The target is a COG2929 family protein from an uncultured Candidatus Thioglobus species: MDNFEYDIEKSQANKVKHSLDFEQAKLLWDDAYVIELSSKQTQGKDRFLLLGKIKHRHYTAIITYRGTNIRIISVRSSRKNEVKFYESNRFRQEV

The starting binder is a nanobody, numbered sequentially along its chain: QVQLQESGGGLVQAGGSLRLSCTYSGQLYRNWYLGWFRQAPGKERETVATIKVGNGFTQYADAVKGRFTISRDNAKDTVYLEMNSLKPEDTAVYYCASFRYLGGEMSDYNWGQGTQVTVSS

This is the structural model for those sequences.
Amino acid sequence: MDNFEYDIEKSQANKVKHSLDFEQAKLLWDDAYVIELSSKQTQGKDRFLLLGKIKHRHYTAIITYRGTNIRIISVRSSRKNEVKFYESNRFRQEV
Amino acid sequence: QVQLQESGGGLVQAGGSLRLSCTYSGQLYRNWYLGWFRQAPGKERETVATIKVGNGFTQYADAVKGRFTISRDNAKDTVYLEMNSLKPEDTAVYYCASFRYLGGEMSDYNWGQGTQVTVSS
Repeated sequence: MDNFEYDIEKSQANKVKHSLDFEQAKLLWDDAYVIELSSKQTQGKDRFLLLGKIKHRHYTAIITYRGTNIRIISVRSSRKNEVKFYESNRFRQEV
Repeated sequence: QVQLQESGGGLVQAGGSLRLSCTYSGQLYRNWYLGWFRQAPGKERETVATIKVGNGFTQYADAVKGRFTISRDNAKDTVYLEMNSLKPEDTAVYYCASFRYLGGEMSDYNWGQGTQVTVSS
């Protein structure tokens, strides 16, 4: 069974800045149409973007996989191109 | 690495029913997927049904909607395909797989060995 992990202080800062802490960000994984994108880093760790919705708002989480854990690095409102990509893929899957 | 093994295939008359099982092991994340795929002789492998690991959201190919049901038993690490109202055109090797959506496309497949389903008239 996978588990989430994150830095608690970063989660609290994220809530102040984006009105969403990392506990709330877990709801992105409930989105049936969530999309994962590569976001390769030079640190030798692969990071991924997770594009999804919570209620009617689009969010982008930055994550990495660490053994059995999914690490949430940050979460923000999705950019316009990310929203377009998400909605285009959702439309294609439903047709 | 995820490992999968199918069972439950066989010969069945048109209009009949069959249940396929797939046991899996290894690391799956809740934003990844399990699915059933099939390949008839001389045709490309096609998606039959998928289920999201974390919340059980399902999707079906048009050709099987209303006749097939994908489900999952987390306690047994098993995914099922209930096949009803079978037709000769459902004849194929059925494969269980795990995968993720990366860049909007199914990728990083792990495949089972396949199980033959033959539907006779």

Every structure and every effect on binding here is a prediction, plausible perhaps, but never measured.

What happens with tryptophan in place of Tyr33, in the binder's CDR1 loop? Predicted affinity is lower than for the starting design, our reference. The tyrosine hydrogen-bonds to the backbone of target Ala32, whereas tryptophan only grazes that residue, and binder Asn31 also loses its hydrogen bond to target Trp29. The larger ring apparently cannot make up for the missing hydroxyl.

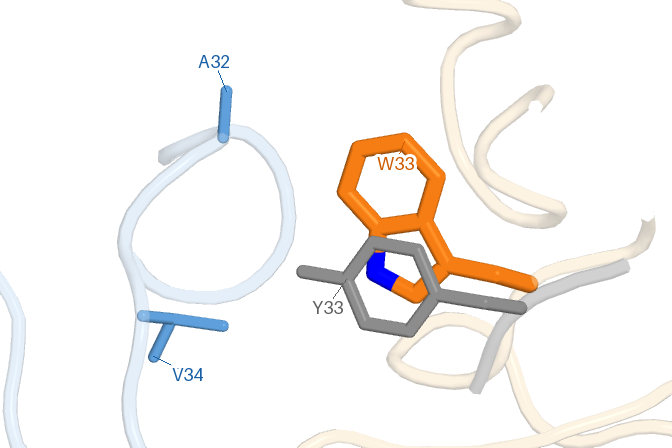
Tryptophan in place of binder Tyr33 near target Ala32 and Val34, with the old side chain gray, the new one orange and target residues blue. Each close-up shows one of several predicted models, with close polar atoms joined by dashes; a bond that most other predictions lack is treated as absent in the text.

How does phenylalanine fare in place of Leu102, in CDR3? It comes out behind in the prediction. Leucine rests against target Glu36, Leu37 and Phe48, but the variant cannot be placed reliably. Both side chains are hydrophobic, so the difficulty may be the shape of a rigid ring.

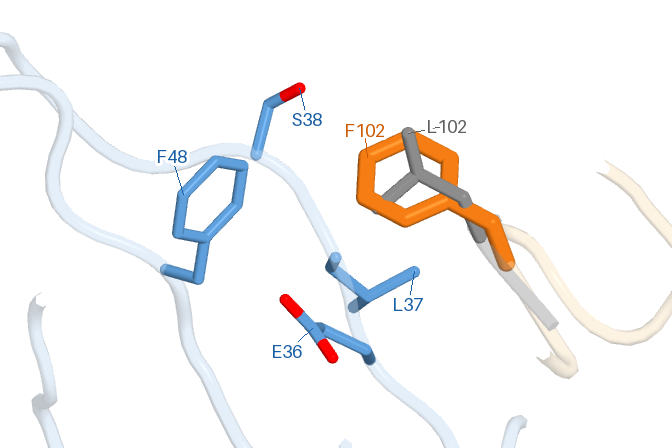
Phenylalanine in place of binder Leu102, with target Glu36, Leu37 and Phe48.

What about serine in place of Phe57, in CDR2? Computed binding stays about level, and the reference is unchanged. The ring lies against target Ala32, while serine makes no lasting contact, and binder Arg30 loses a hydrogen bond to the backbone of target Asp2. In this design, the ring seems to contribute little.

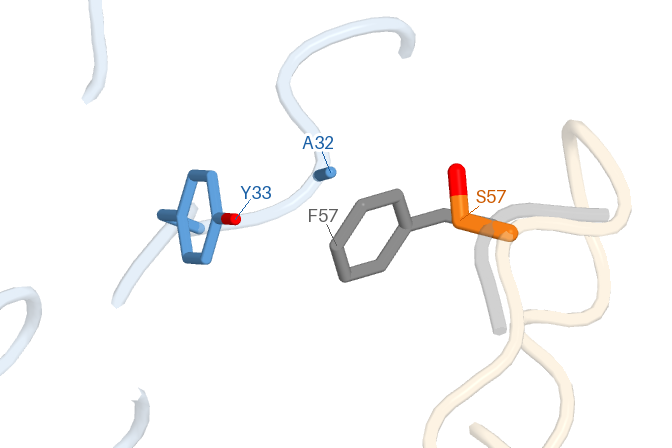
Serine in place of binder Phe57, beside target Ala32 and Tyr33.

Suppose the binder takes aspartate in place of Asn31 and glutamate in place of Leu102? It is predicted to bind far more weakly. Asn31 in CDR1 hydrogen-bonds to target Trp29, Glu36 and Tyr65, and Leu102 also touches Glu36. The variant has no dependable position on the target. Two new negative charges near Glu36 could well be repelled, though their effects cannot be separated.

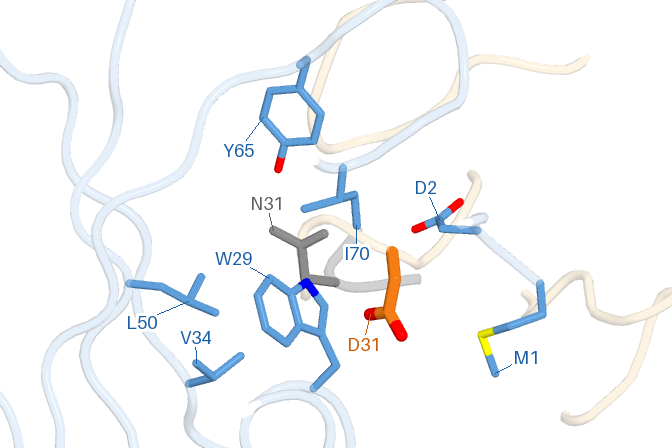
Aspartate in place of binder Asn31, with target Trp29, Leu50 and Tyr65 among its neighbors.

What does aspartate do in place of Lys52, in CDR2? Computed binding goes down sharply. The lysine donates hydrogen bonds to the backbone of target Trp29 and Asp31; with aspartate, the arrangement of the complex becomes uncertain. A short carboxylate cannot donate those bonds, and it probably clashes in charge with target Asp30 and Asp31.

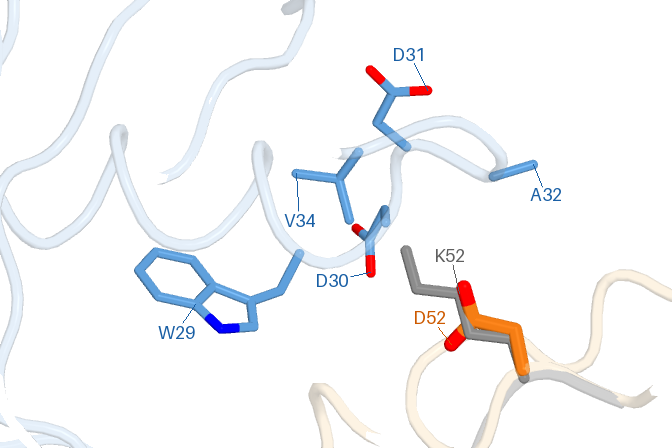
Aspartate in place of binder Lys52, laid onto the earlier design's pose near target Trp29, Asp30 and Asp31.

And tyrosine in place of Arg30, in CDR1? Predicted affinity is much lower. Arginine makes a salt bridge and hydrogen bonds with target Asp2 and leans on Phe4 and Trp29, whereas the variant finds no convincing fit. Tyrosine gives up the charge, and its stiff ring may sit poorly where a flexible chain lay.

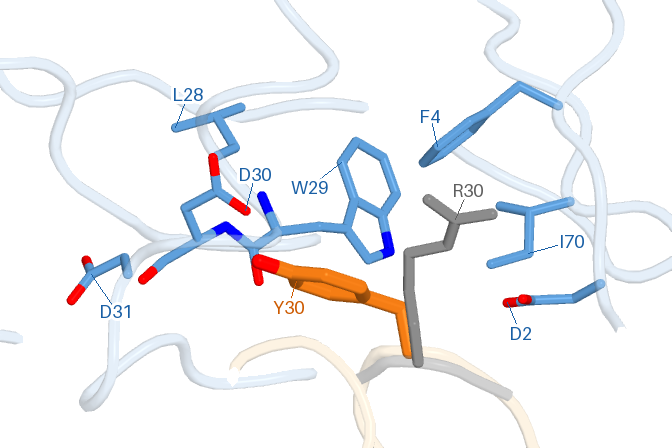
Tyrosine in place of binder Arg30, laid onto the earlier design's pose near target Asp2, Phe4 and Trp29.

Where do we land with valine in place of Phe57 and lysine in place of Arg100? The pair comes out far behind in the prediction. Besides Phe57's contact with target Ala32, the reference has Arg100 of CDR3 forming a salt bridge with target Glu36 and touching Phe48. The variant's placement is unreliable. Lysine keeps the charge but lacks arginine's flat, multiply bonding tip, which may matter, although valine could be equally responsible.

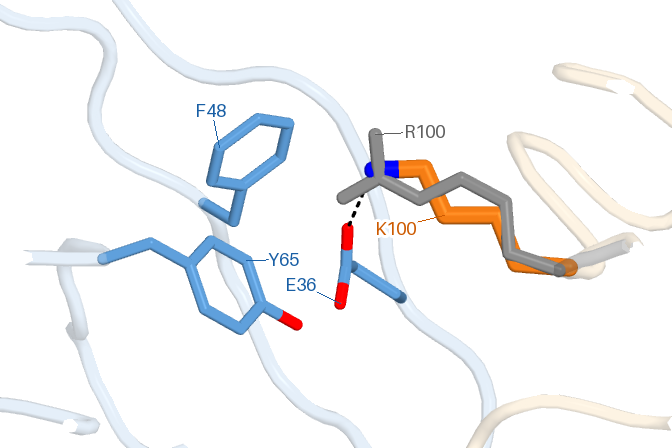
Lysine in place of binder Arg100, with target Glu36, Phe48 and Tyr65.

What follows from threonine in place of Asn31 together with valine in place of Gly104, in CDR3? Computed binding goes down steeply. In the reference, Asn31 has its hydrogen-bond network and the Gly104 backbone bonds to target Arg92, but no trustworthy complex emerges for the variant. Threonine may be too short for the network, or valine may strain the loop; this step cannot distinguish them.

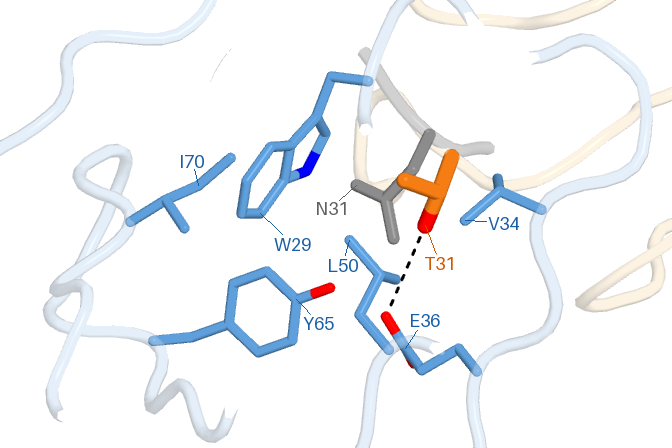
Threonine in place of binder Asn31, among target Trp29, Glu36 and Tyr65.

How does tyrosine in place of Asn31 do on its own? The binder is predicted to bind much more weakly, and where it sits becomes unclear. A bulky ring is unlikely to reproduce the bonds to target Trp29, Glu36 and Tyr65. Along with the aspartate and threonine variants, this suggests a site suited to a compact amide that both donates and accepts hydrogen bonds.

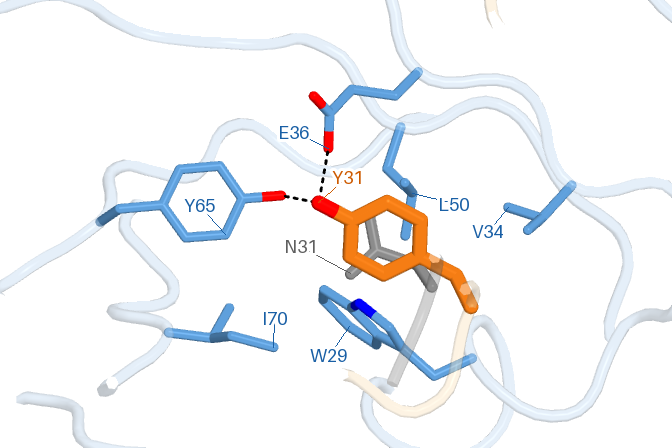
Tyrosine in place of binder Asn31, among target Trp29, Glu36 and Tyr65.

What comes of glutamine in place of Leu28, in CDR1? Predicted affinity is far lower. Leucine only brushes target Asp2, yet the variant has no well-defined binding position. The contacts do not explain this; perhaps leucine supports the loop's shape.

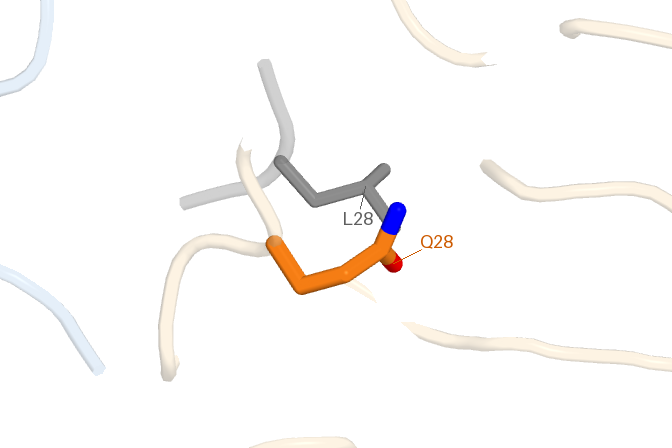
Glutamine in place of binder Leu28, with no target residue close enough to be drawn.

What about lysine in place of Asn55, in CDR2? It comes out ahead in the prediction, and this design becomes the reference. Asparagine hydrogen-bonds to the backbone of target Asp30, while lysine lies against that residue, bringing positive charge to an acidic patch, which plausibly explains the gain. Binder Trp32 also picks up contact with target Tyr65, although binder Arg30 and Tyr33 lose hydrogen bonds to the backbone of target Asp2 and Ala32, respectively.

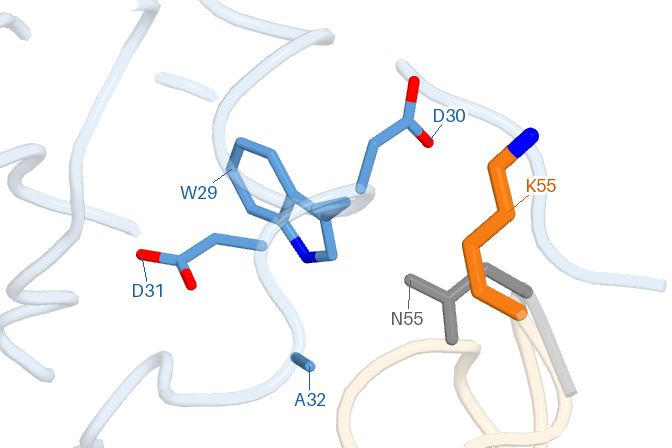
Lysine in place of binder Asn55, beside target Asp30 and Asp31.

With Lys55 carried forward, what does glutamate do in place of Gly103, in CDR3? Computed binding goes down a long way. The glycine makes a backbone-to-backbone hydrogen bond with target Glu36, and the variant cannot be positioned with any certainty. A side chain may crowd that close approach, and an acidic one probably adds repulsion.

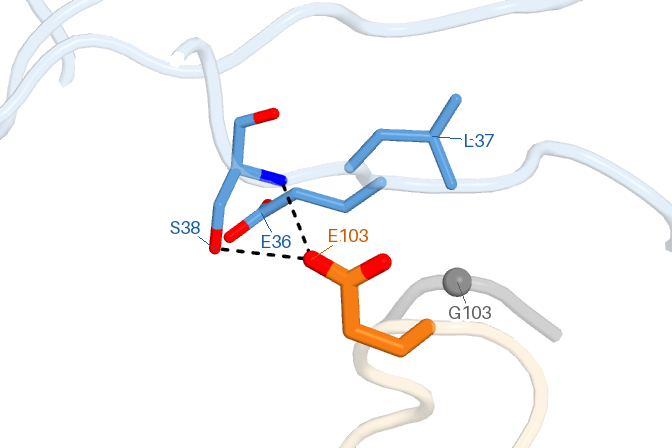
Glutamate in place of binder Gly103, near target Glu36, Leu37 and Ser38.

How about glutamate in place of Tyr29, in CDR1? The variant is predicted to bind far more weakly and has no reliable placement. Tyrosine nestles against target Tyr65 and Ile70 and hydrogen-bonds to the backbone of Gly67. Glutamate offers neither the aromatic surface nor the hydrogen-bond donor, a likely reason for the loss.

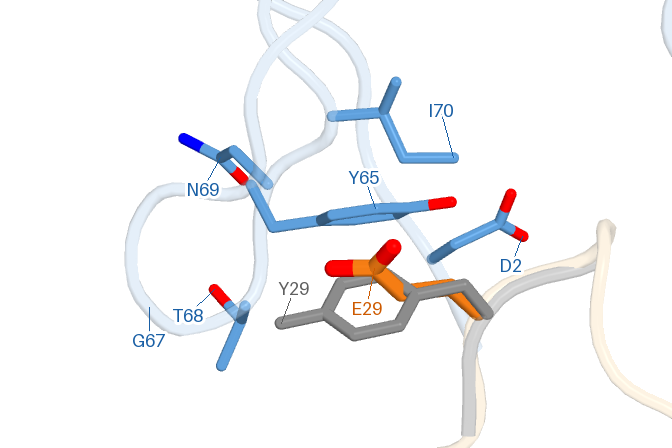
Glutamate in place of binder Tyr29, laid onto the earlier design's pose near target Tyr65, Gly67 and Ile70.

What if we put leucine in place of Arg30 and alanine in place of Gly104? Predicted affinity is higher, and both substitutions join Lys55 in a new reference. In the previous reference, Arg30 touches only target Phe4, whereas leucine meets Phe4, Trp29 and Ile70, a hydrophobic cluster that seems to suit it. Gly104 only skims the target, and alanine makes no consistent contact.

Other contacts shift too. Binder Tyr33 regains its bond to target Ala32, and binder Tyr101 meets target Ile35. Binder Arg100 trades contact with target Phe48 for closer packing against Glu36, while binder Leu102 leaves target Glu36 and Leu37. Better hydrophobic packing or a resettled CDR3 could explain the gain, so neither substitution gets sole credit.

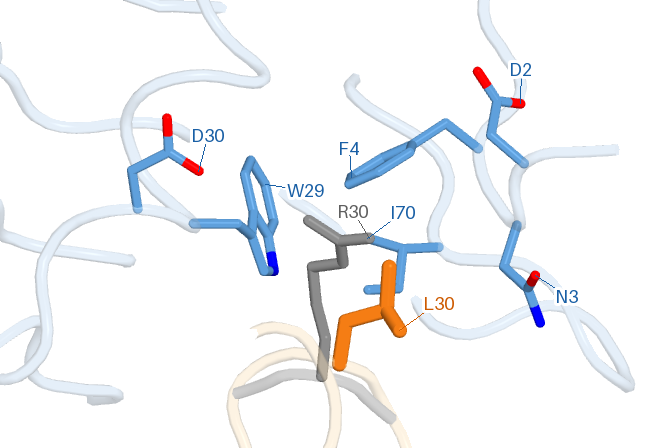
Leucine in place of binder Arg30, with target Phe4, Trp29 and Ile70.

What happens now with isoleucine in place of Tyr29 and phenylalanine in place of Leu102? This design comes out far behind in the prediction, with its position on the target in doubt. Isoleucine lacks both the ring that meets target Tyr65 and Ile70 and the hydroxyl that can reach Gly67. Leu102 now rests on target Tyr33 and Gln93, its backbone bonding to Asn89. Phenylalanine was unfavorable here earlier, though in different surroundings, so either substitution may contribute.

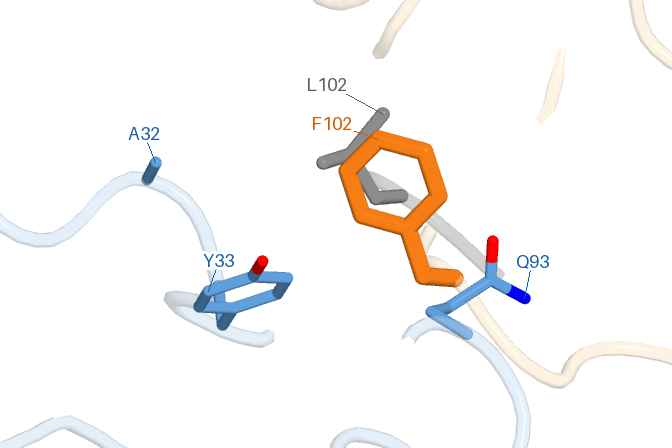
Phenylalanine in place of binder Leu102, near target Ala32, Tyr33 and Gln93.

And glutamate in place of Leu30? Computed binding goes down heavily, and no clear complex emerges. The substitution puts a carboxylate where leucine meets target Phe4, Trp29 and Ile70. Taken with arginine, tyrosine and leucine, this suggests the site favors an aliphatic chain over a ring or a negative charge.

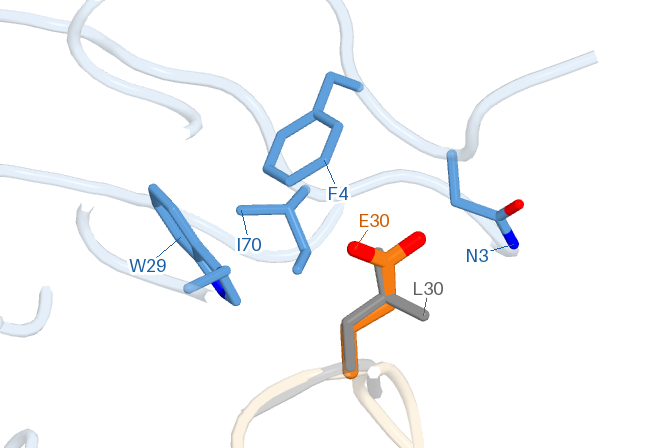
Glutamate in place of binder Leu30, laid onto the earlier design's pose near target Phe4, Trp29 and Ile70.

How does isoleucine fare in place of Phe57? Predicted affinity is much lower. In this reference the ring touches both target Asp30 and Ala32, and isoleucine retains only Ala32. That seems a small loss for so large an effect, so the contacts explain it only partly.

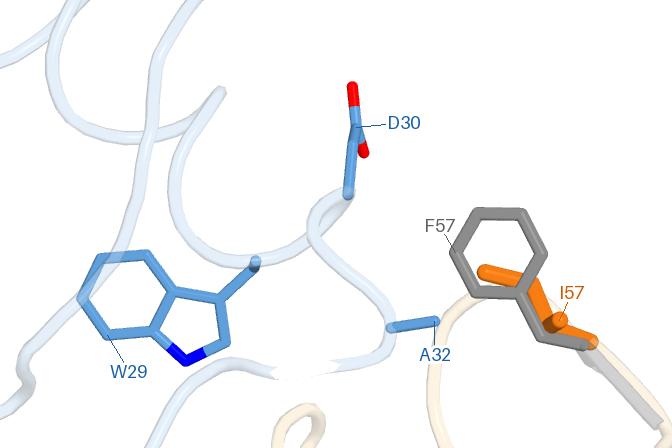
Isoleucine in place of binder Phe57, near target Trp29, Asp30 and Ala32.

What does asparagine do in place of Phe57? It is predicted to bind far more weakly, so phenylalanine stays. Asparagine keeps no stable hold on the target. Binder Asn31 also loses its contact with target Leu50 and its bond to Tyr65, and binder Lys52 loses its bond to target Trp29. Since serine was tolerated in the starting design, the ring may have become important only as the surrounding interface changed.

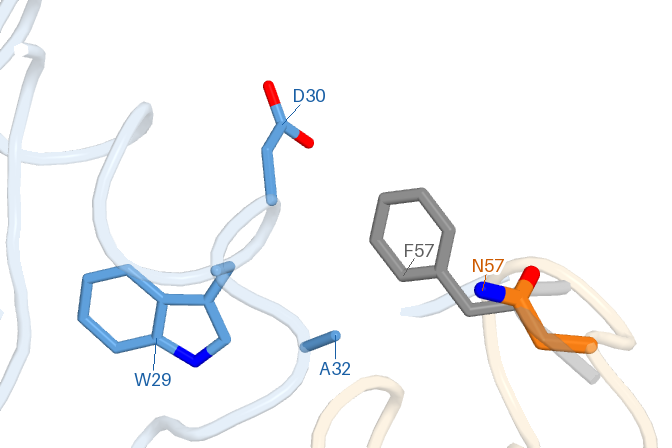
Asparagine in place of binder Phe57, near target Trp29, Asp30 and Ala32.

The best design overall carries Leu30, Lys55 and Ala104. It is predicted to bind far more tightly than the starting nanobody, through a confidently modelled interface in which Lys55 forms a salt bridge with target Asp30.

Its sequence is: QVQLQESGGGLVQAGGSLRLSCTYSGQLYLNWYLGWFRQAPGKERETVATIKVGKGFTQYADAVKGRFTISRDNAKDTVYLEMNSLKPEDTAVYYCASFRYLGAEMSDYNWGQGTQVTVSS

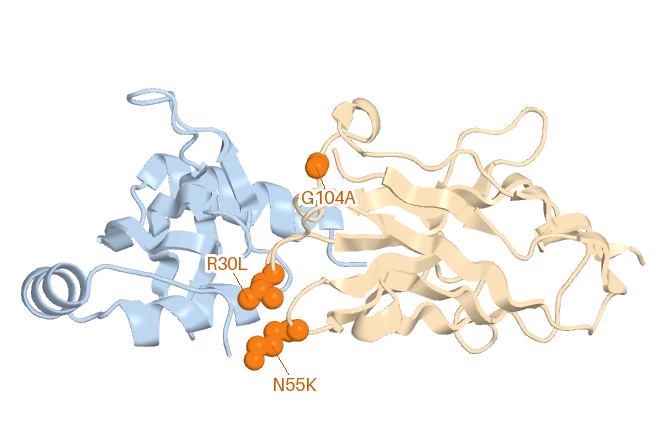
The whole final complex, with the target pale blue, the binder pale orange and the side chains that differ from the start as orange spheres.

So what does this target want from a binder? In CDR1, the predictions favor an aromatic hydrogen-bond donor at 29 for target Tyr65, Gly67 and Ile70, and leucine at 30 for target Phe4, Trp29 and Ile70. They also favor asparagine at 31 between target Trp29, Glu36 and Tyr65, tyrosine at 33 for the backbone of target Ala32, and keeping Leu28.

In CDR2, they favor lysines at 52 and 55 facing the target's acidic Asp30 and Asp31, with phenylalanine at 57 over target Asp30 and Ala32. In CDR3, they favor glycine at 103, leucine at 102 and, less certainly, arginine at 100 against target Glu36 and a small residue at 104. Avoid larger rings at binder positions 30, 31, 33 and 102, and above all avoid new acidic side chains at this interface: every variant that introduced one is predicted to bind far more weakly.